Client: The target is an XRE family transcriptional regulator from Bacillus.

Target sequence: MKNTSTESTAKKAKTAKKKPQKKPQPHAEFMEISQYLRKVRESKGLTLVDASEKIGIGFVFLSEIERALKAPSTIAIQGIARTYGINECEIALAYRKVPISVLDALTEHKEVLNIIYDVTNNEKITQGIREKFYGDVFEIYSNIVISK

Starting minibinder sequence: NLASLMSPEMAAYFREFIAERQAERYPDDGGFDPGDFTEDVFFDLLDDMSDEEVERLFREAMEEYRRRNQ

Structure prediction before any mutation:
């Protein structure tokens, strides 16, 4: 009884190279969004366990997200936005990620992805040309919305 | 409060119980790593949970402990 638990703990400490003794540091770049997510959960009266279940992640991971110890995946971000009724795109951008539905759309329209990639990385494209490209894209979108 | 009442052995069992439940139920949630689930993170987790959640999970963990040790 004592021996089995003691040996398992000693083996873990030995193989873990003492990493488990050090408290993980919060990621400063995620502190604002992560604290916001906690406040939204609390304002909706959702417990950690209930919220994590609705999101589709474990409650340990949700706790780590809220403490800025880890970033959620794009799937988790989608679940968070749906569960809390908040803007998925803003959450995803705060974690420097692309919403999963946008990534799916680009996967179905690889020519658009390749165009954006070239506009971004092509050394012959000046910032002025880049700005005109995105301005033209905006105009196309605006004309669609107005005609409807 | 429950954290202050648990023996170190019971706290270790409870932490292992939570880690196993998390890994089994959400193997692909994209972020949980048992190696990062340190004692400090575990006690922070308990502080983040409601007293009712902690008590319910602890009761489940103790029921499993009793079953295994009959």
């Amino acid at each position: 009884m004592k021996n089995t638990s003691t040996e398992s703990t000693a083996k873990k400490a030995k193989t873990a190279k003492k990493k488990p003794q050090k408290k993980p540091q919060p990621h400063a770049e995620f502190m604002e969004i992560s604290q916001y997510l906690r406040k939204v959960r609390e304002s909706k009266g959702l417990t950690l366990v209930d919220a994590s279940e609705k999101i589709g992640i474990g409650f340990v991971f949700l706790s780590e997200i809220e403490r800025a110890l880890k970033a959620p995946s794009t799937i988790a971000i989608q679940g968070i936005a749906r569960t809390y009724g908040i803007n998925e795109c803003e959450i995803a951008l705060a974690y420097r990620k692309v919403p999963i539905s946008v990534l799916d759309a680009l996967t179905e329209h690889k020519e658009v992805l390749n165009i954006i990639y070239d506009v971004t990385n092509n050394e012959k494209i000046t910032q002025g040309i880049r700005e005109k490209f995105y301005g033209d894209v905006f105009e196309i979108y605006s004309n669609i919305v107005i005609s409807k | 409060n429950l954290a202050s009442l648990m023996s170190p052995e019971m706290a270790a069992y409870f932490r292992e119980f939570i880690a196993e439940r998390q890994a089994e139920r959400y193997p692909d949630d994209g972020g949980f790593d048992p190696g990062d689930f340190t004692e400090d993170v575990f006690f922070d987790l308990l502080d983040d949970m409601s007293d009712e959640e902690v008590e319910r999970l602890f009761r489940e963990a103790m029921e499993e402990y009793r079953r295994r040790n009959q």

Consultant: The structures and binding outcomes here are all computational predictions, and none has been measured experimentally.

Client: What does p.Glu53Asp do for the binder?

Consultant: It is expected to enhance affinity, and it gives us a new running best. In binder helix 3, the shorter aspartate still hydrogen-bonds to target Thr47 and rests against Val49. It gives up packing with Thr47 and a bond to the Val49 backbone, while binder Gln22 loses its bond to the target's Val60 backbone. These losses do not explain the gain.

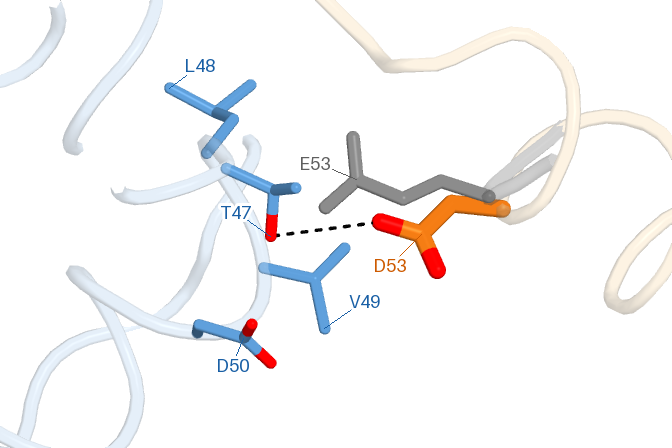
The p.Glu53Asp swap, with the old side chain gray, the new one orange, and target Thr47, Leu48, Val49 and Asp50 blue. Here and below, any dashes link polar atoms that lie close in one sampled model; the text goes by what most predictions agree on, which may be fewer bonds.

Client: And adding p.Gln22Glu, in helix 1?

Consultant: Affinity is expected to rise, so this swap is carried forward. Like glutamine, glutamate lies against target Gly58 and Val60, but it also hydrogen-bonds to the backbone of Phe59, Val60 and Phe61. A carboxylate accepts hydrogen bonds through either oxygen, which probably suits this run of backbone NH groups.

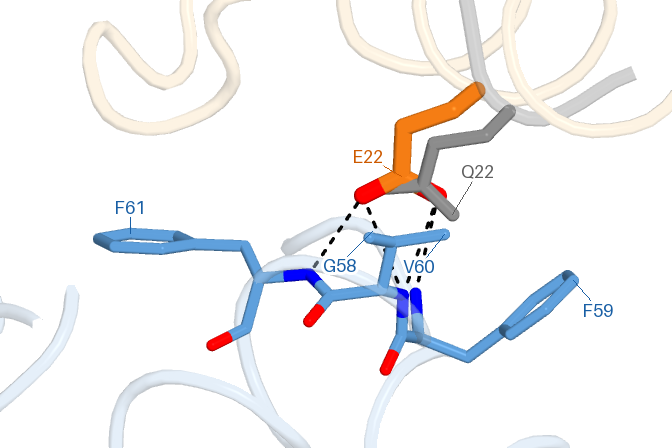
The p.Gln22Glu swap beside target Gly58, Phe59, Val60 and Phe61.

Client: How about p.Ile18Arg, in the same helix?

Consultant: That is expected to reduce affinity, so Ile18 stays. Either side chain contacts target Phe59, but with arginine, binder Glu22 and Asp29 lose their bonds to the target backbone at Phe59 and Gly58, respectively. A compact hydrophobic group seems a better neighbor for this ring than a long, charged one.

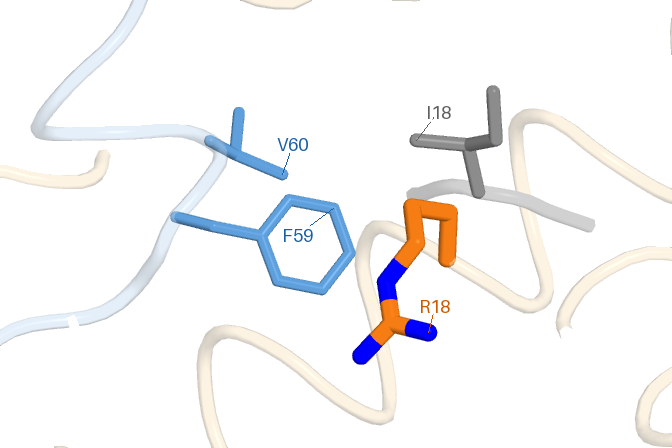
The p.Ile18Arg swap near target Phe59 and Val60.

Client: What happens with p.Phe32Tyr, in the loop after helix 1?

Consultant: Reduced affinity is expected, and the running best keeps Phe32. The phenylalanine sits against target Val60, whereas tyrosine only grazes Lys70. Binder Glu22 also trades its bond to target Phe61 for packing against Phe59. The added hydroxyl may draw the ring away from its nonpolar partner.

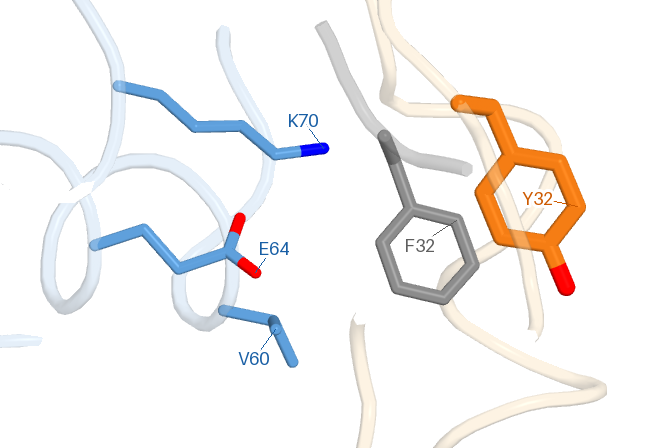
The p.Phe32Tyr swap with target Val60, Glu64 and Lys70.

Client: The next step combines p.Tyr26Val and p.Leu45Asn. How does it fare?

Consultant: The pair is expected to reduce affinity sharply, and neither is kept. In the running best, loop residue Tyr26 covers target Gly56, Ile57 and Gly58, while Leu45 in binder helix 2 meets target Phe59 and Val60. The variant cannot be placed reliably, so its contacts are unknown. Losing the ring or making a hydrophobic contact polar could each hurt, but their effects cannot be separated.

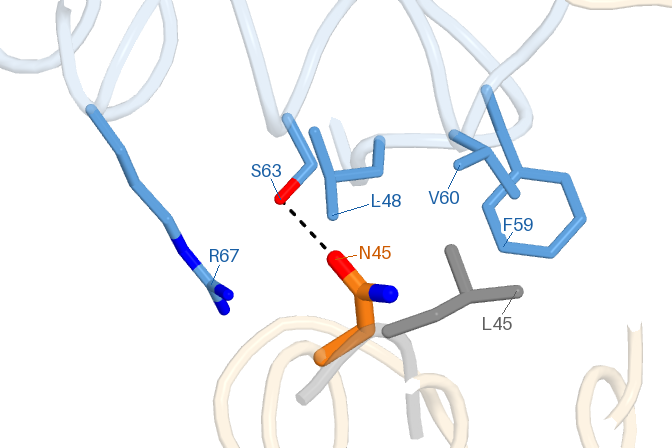
The p.Leu45Asn swap with target Leu48, Phe59, Val60, Ser63 and Arg67.

Client: What about p.Asp48Leu together with p.Asp53Phe?

Consultant: A large drop in affinity is expected, so both aspartates remain. Binder Asp48, in helix 2, forms salt bridges with target Arg38 and Arg67, hydrogen-bonds to Ser63 and touches the target's Leu48. Binder Asp53 rests against target Val49. No trustworthy bound arrangement emerges for the variant. Leucine cannot form those salt bridges, a plausible cause, though the phenylalanine may contribute.

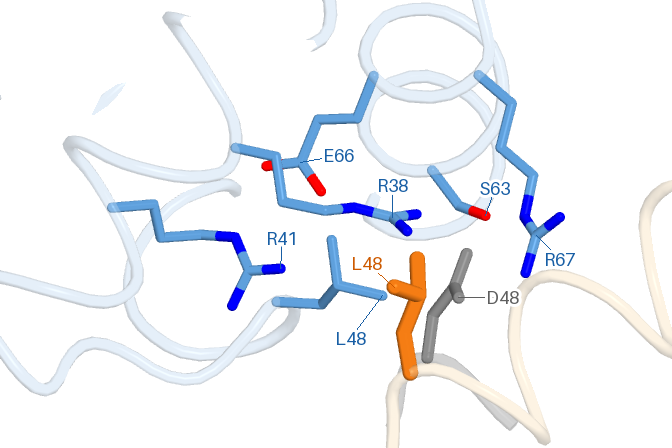
The p.Asp48Leu swap, overlaid on the earlier pose, near target Arg38, Ser63 and Arg67.

Client: Does p.Tyr26Phe make a difference?

Consultant: Predicted affinity is about the same, and Tyr26 stays. Phenylalanine covers the same target stretch, Gly56 through Gly58, suggesting that the ring does the work and the hydroxyl adds little.

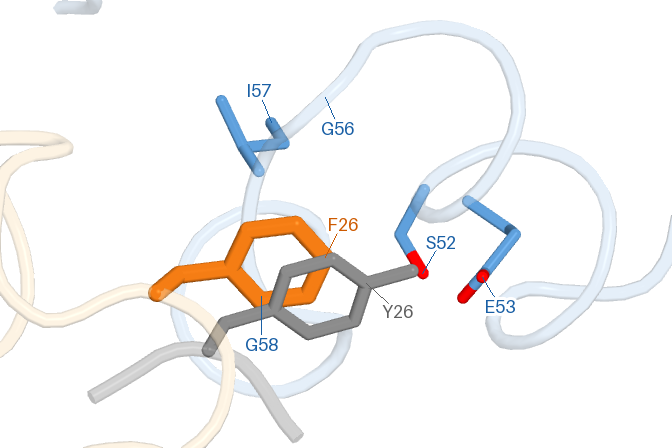
The p.Tyr26Phe swap beside target Gly56, Ile57 and Gly58.

Client: And p.Asp47Glu, in helix 2?

Consultant: It is expected to leave affinity essentially unchanged and is not adopted. The aspartate has no stable target partner, while the longer glutamate reaches target Arg67 to form a salt bridge. That arginine already pairs with binder Asp44 and Asp48, so another acid may have little to offer.

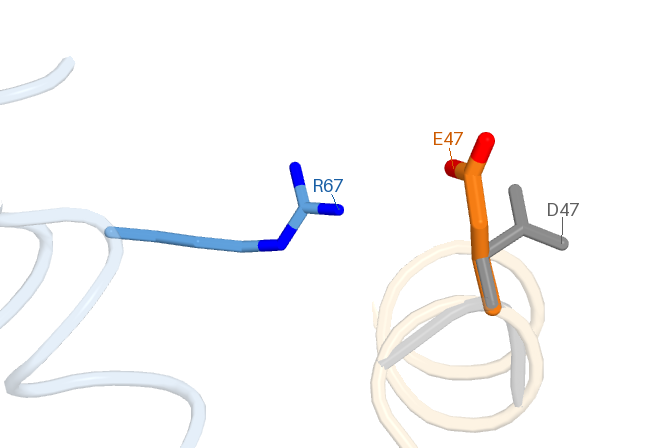
The p.Asp47Glu swap near target Arg67, with the old binder overlaid on the new pose.

Client: What does p.Asp48Gln do?

Consultant: This swap is expected to reduce affinity greatly, so it is dropped. Glutamine touches target Arg38, Leu48 and Ser63 and hydrogen-bonds to Ser63, Glu66 and Arg67. However, the salt bridges to Arg38 and Arg67 vanish, and binder Asp44 loses its packing against target Arg67. Neutral hydrogen bonds apparently cannot replace a negative charge beside these arginines.

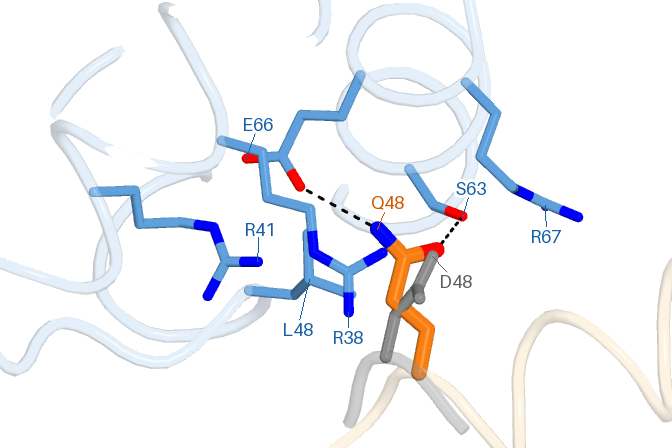
The p.Asp48Gln swap among target Arg38, Leu48, Ser63, Glu66 and Arg67.

Client: How does p.Arg56Tyr fare, in helix 3?

Consultant: Expected affinity falls, and Arg56 is retained. Either residue only brushes target Val49. Elsewhere, binder Arg21 and Asp44 gain salt bridges to target Glu53 and Lys23, respectively, and binder Glu22 gains packing against target Phe59. Yet bonds to the target backbone at Phe61 and Gly58 disappear, as does packing between binder Asp36 and target Lys70. Those losses may outweigh the gains.

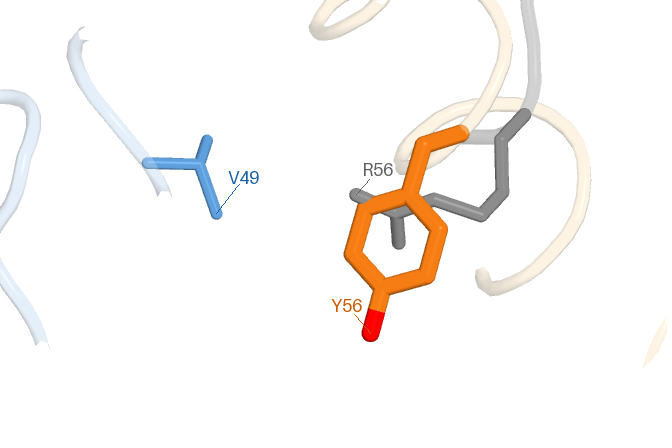
The p.Arg56Tyr swap near target Val49.

Client: What about p.Glu39Thr, in helix 2?

Consultant: It is expected to reduce affinity and is set aside. Neither residue holds a lasting contact with the target. Binder Glu22 gains packing with target Phe59 and loses its bond to Phe61, so the effect may be indirect, but the cause is unclear.

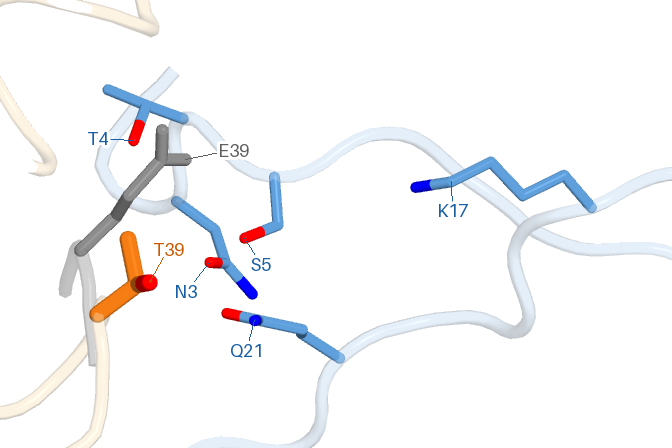
The p.Glu39Thr swap with target Asn3, Thr4, Ser5, Lys17 and Gln21.

Client: And p.Asp36Glu, in the loop before that helix?

Consultant: Lower affinity is predicted, so Asp36 stays. The aspartate both nestles against target Lys70 and forms a salt bridge with it, while glutamate keeps only the bridge. Since the charge is the same, the extra length probably spoils the close fit.

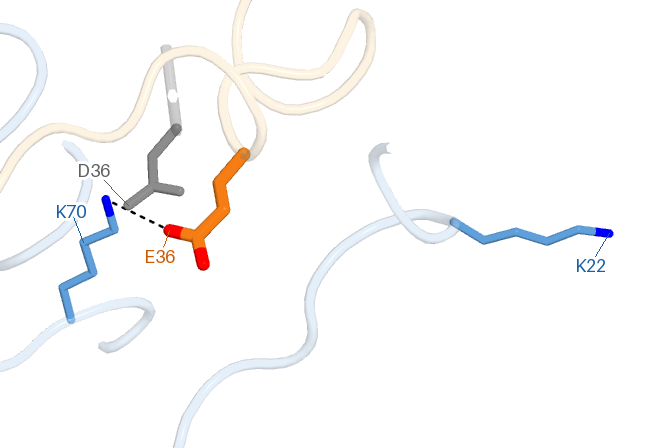
The p.Asp36Glu swap near target Lys22 and Lys70.

Client: What comes of p.Asp29Gln, in the same loop?

Consultant: Affinity is expected to hold roughly steady, leaving the running best as it is. The aspartate contacts target Ile57 and bonds to the Gly58 backbone, whereas glutamine merely skims Gly56 and Ile57. The aspartate's contacts therefore seem dispensable on their own.

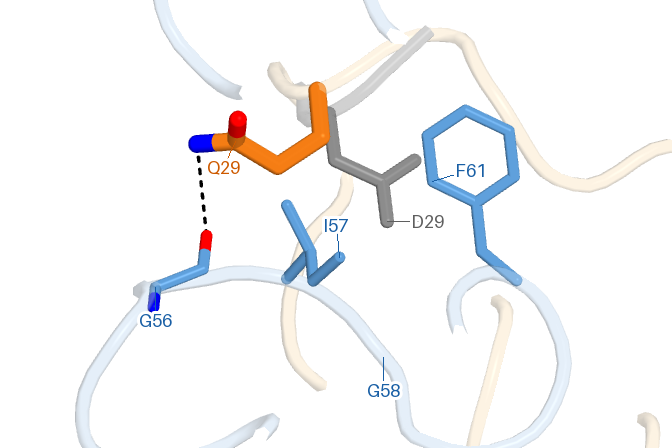
The p.Asp29Gln swap beside target Gly56, Ile57, Gly58 and Phe61.

Client: How about p.Arg15Pro, in helix 1?

Consultant: Little change in affinity is expected, and the swap is not kept. Neither residue engages the target consistently, though the binder shifts and its Val41 loses contact with target Pro24. Proline often disturbs helices, and the contacts do not show why it is tolerated here.

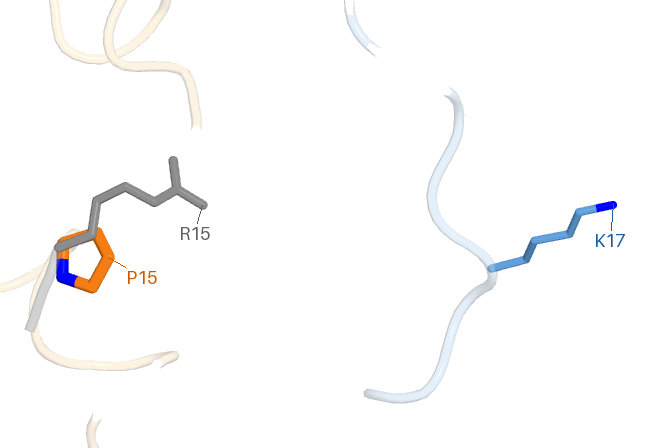
The p.Arg15Pro swap with target Lys17.

Client: The next step pairs p.Leu5Glu with p.Gly35Glu. What is the result?

Consultant: Together they are expected to enhance affinity, and both join the running best. These loop positions make no persistent target contact before or after, so direct contacts offer no explanation. Extra negative charge might complement the target's lysine-rich N-terminal region, but that is conjecture, and neither swap can be credited alone.

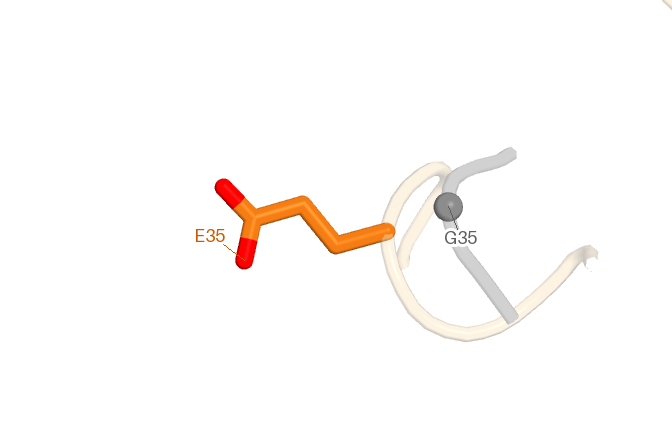
The p.Gly35Glu swap, with no target residue close enough to draw.

Client: What does p.Glu22Ala do to that design?

Consultant: It is expected to reduce affinity, so Glu22 remains. Alanine still touches target Val60 but loses Gly58 and the backbone bonds to Phe59, Val60 and Phe61. Binder Tyr26, Asp29 and Asp36 also lose packing against target Gly56, Ile57 and Lys70, respectively. The carboxylate may thus be an anchor that also positions the following loop.

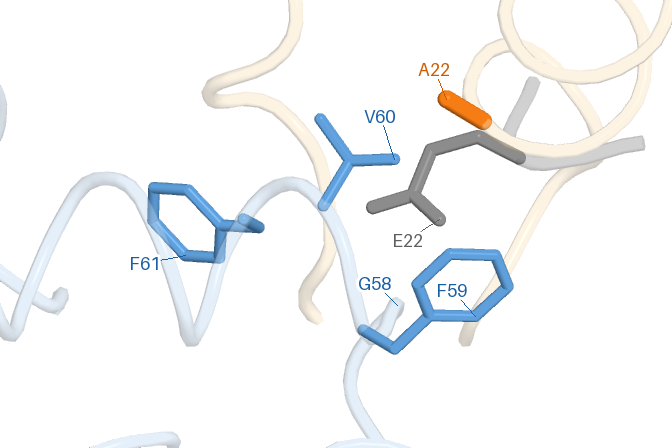
The p.Glu22Ala swap beside target Gly58, Phe59, Val60 and Phe61.

Client: And p.Glu9Met with p.Gly31Tyr?

Consultant: Expected affinity falls steeply, and both are discarded. Position 9, in helix 1, has no regular target partner either way. In the loop, the backbone bond from binder Gly31 to target Lys70 gives way to tyrosine packing against target Ile57, Phe61 and Ser73, with a hydrogen bond to Ser73. Binder Tyr26 gains a bond to the target backbone, but binder Glu22 loses its bond to target Phe61, and binder Asp29 lets go of target Ile57 and Gly58. The bulky ring may reshape the loop, although this step does not isolate it.

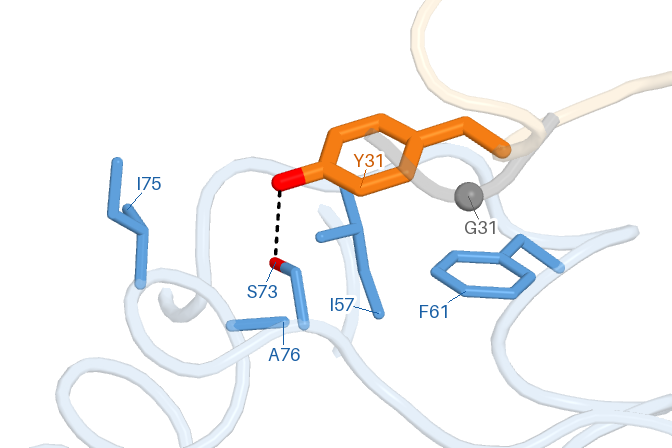
The p.Gly31Tyr swap near target Ile57, Phe61 and Ser73.

Client: What happens with p.Asp36Pro?

Consultant: That is expected to reduce affinity substantially, so the running best stands. Proline loses the salt bridge to target Lys70 and scarcely reaches it. The binder shifts, gaining packing at target Phe59 and Lys23, while its Glu22 loses the bond to target Phe61 and its Asp29 slips off target Ile57. Removing the charge and stiffening the loop probably costs more than lengthening the acid does.

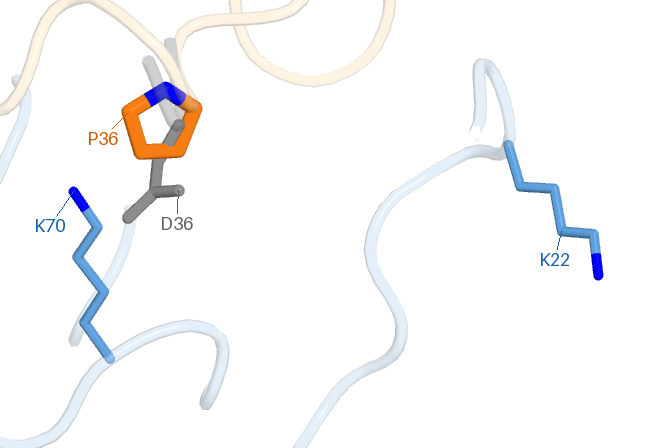
The p.Asp36Pro swap near target Lys22 and Lys70.

Client: Which design is best overall?

Consultant: The one carrying p.Leu5Glu, p.Gln22Glu, p.Gly35Glu and p.Glu53Asp. Its predicted affinity is far above the starting design's, and its interface is modeled with confidence.

Final sequence: NLASEMSPEMAAYFREFIAEREAERYPDDGGFDPEDFTEDVFFDLLDDMSDEDVERLFREAMEEYRRRNQ

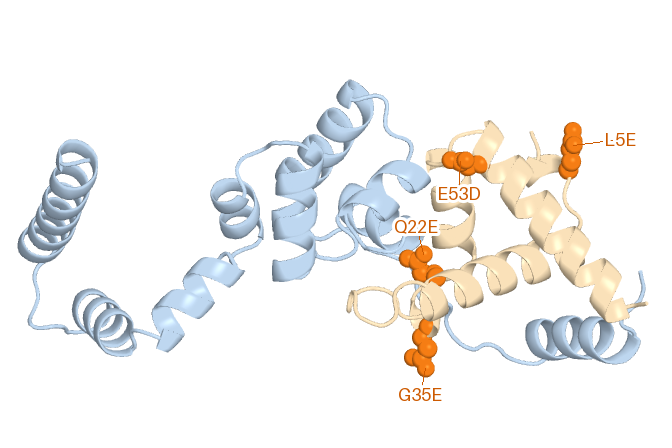
The whole final complex, with the target pale blue, the binder pale orange and the side chains that differ from the start as orange spheres.

Client: So what does this target want from a binder?

Consultant: The predictions favor a hydrophobic center bordered by well-placed acids. Binder Ile18, Phe32, Phe37, Leu45, Met49 and Leu57 cover target Phe59 and Val60, though only positions 18 and 32 are probed individually. An aromatic ring at binder position 26 suits target Gly56 through Gly58.

Among the binder's acids, the predictions favor Glu22 for the target backbone from Phe59 to Phe61, Asp48 for target Arg38 and Arg67, the short Asp36 for target Lys70, and Asp53 beside target Val49. Binder Glu5 and Glu35 are supported only as a pair.

The same predictions argue against neutralizing binder positions 22 or 48, lengthening Asp36 or replacing it with proline, adding polarity to the hydrophobic center and, less certainly, putting bulk at Gly31. A new contact alone does not promise higher predicted affinity, especially when an existing anchor loosens.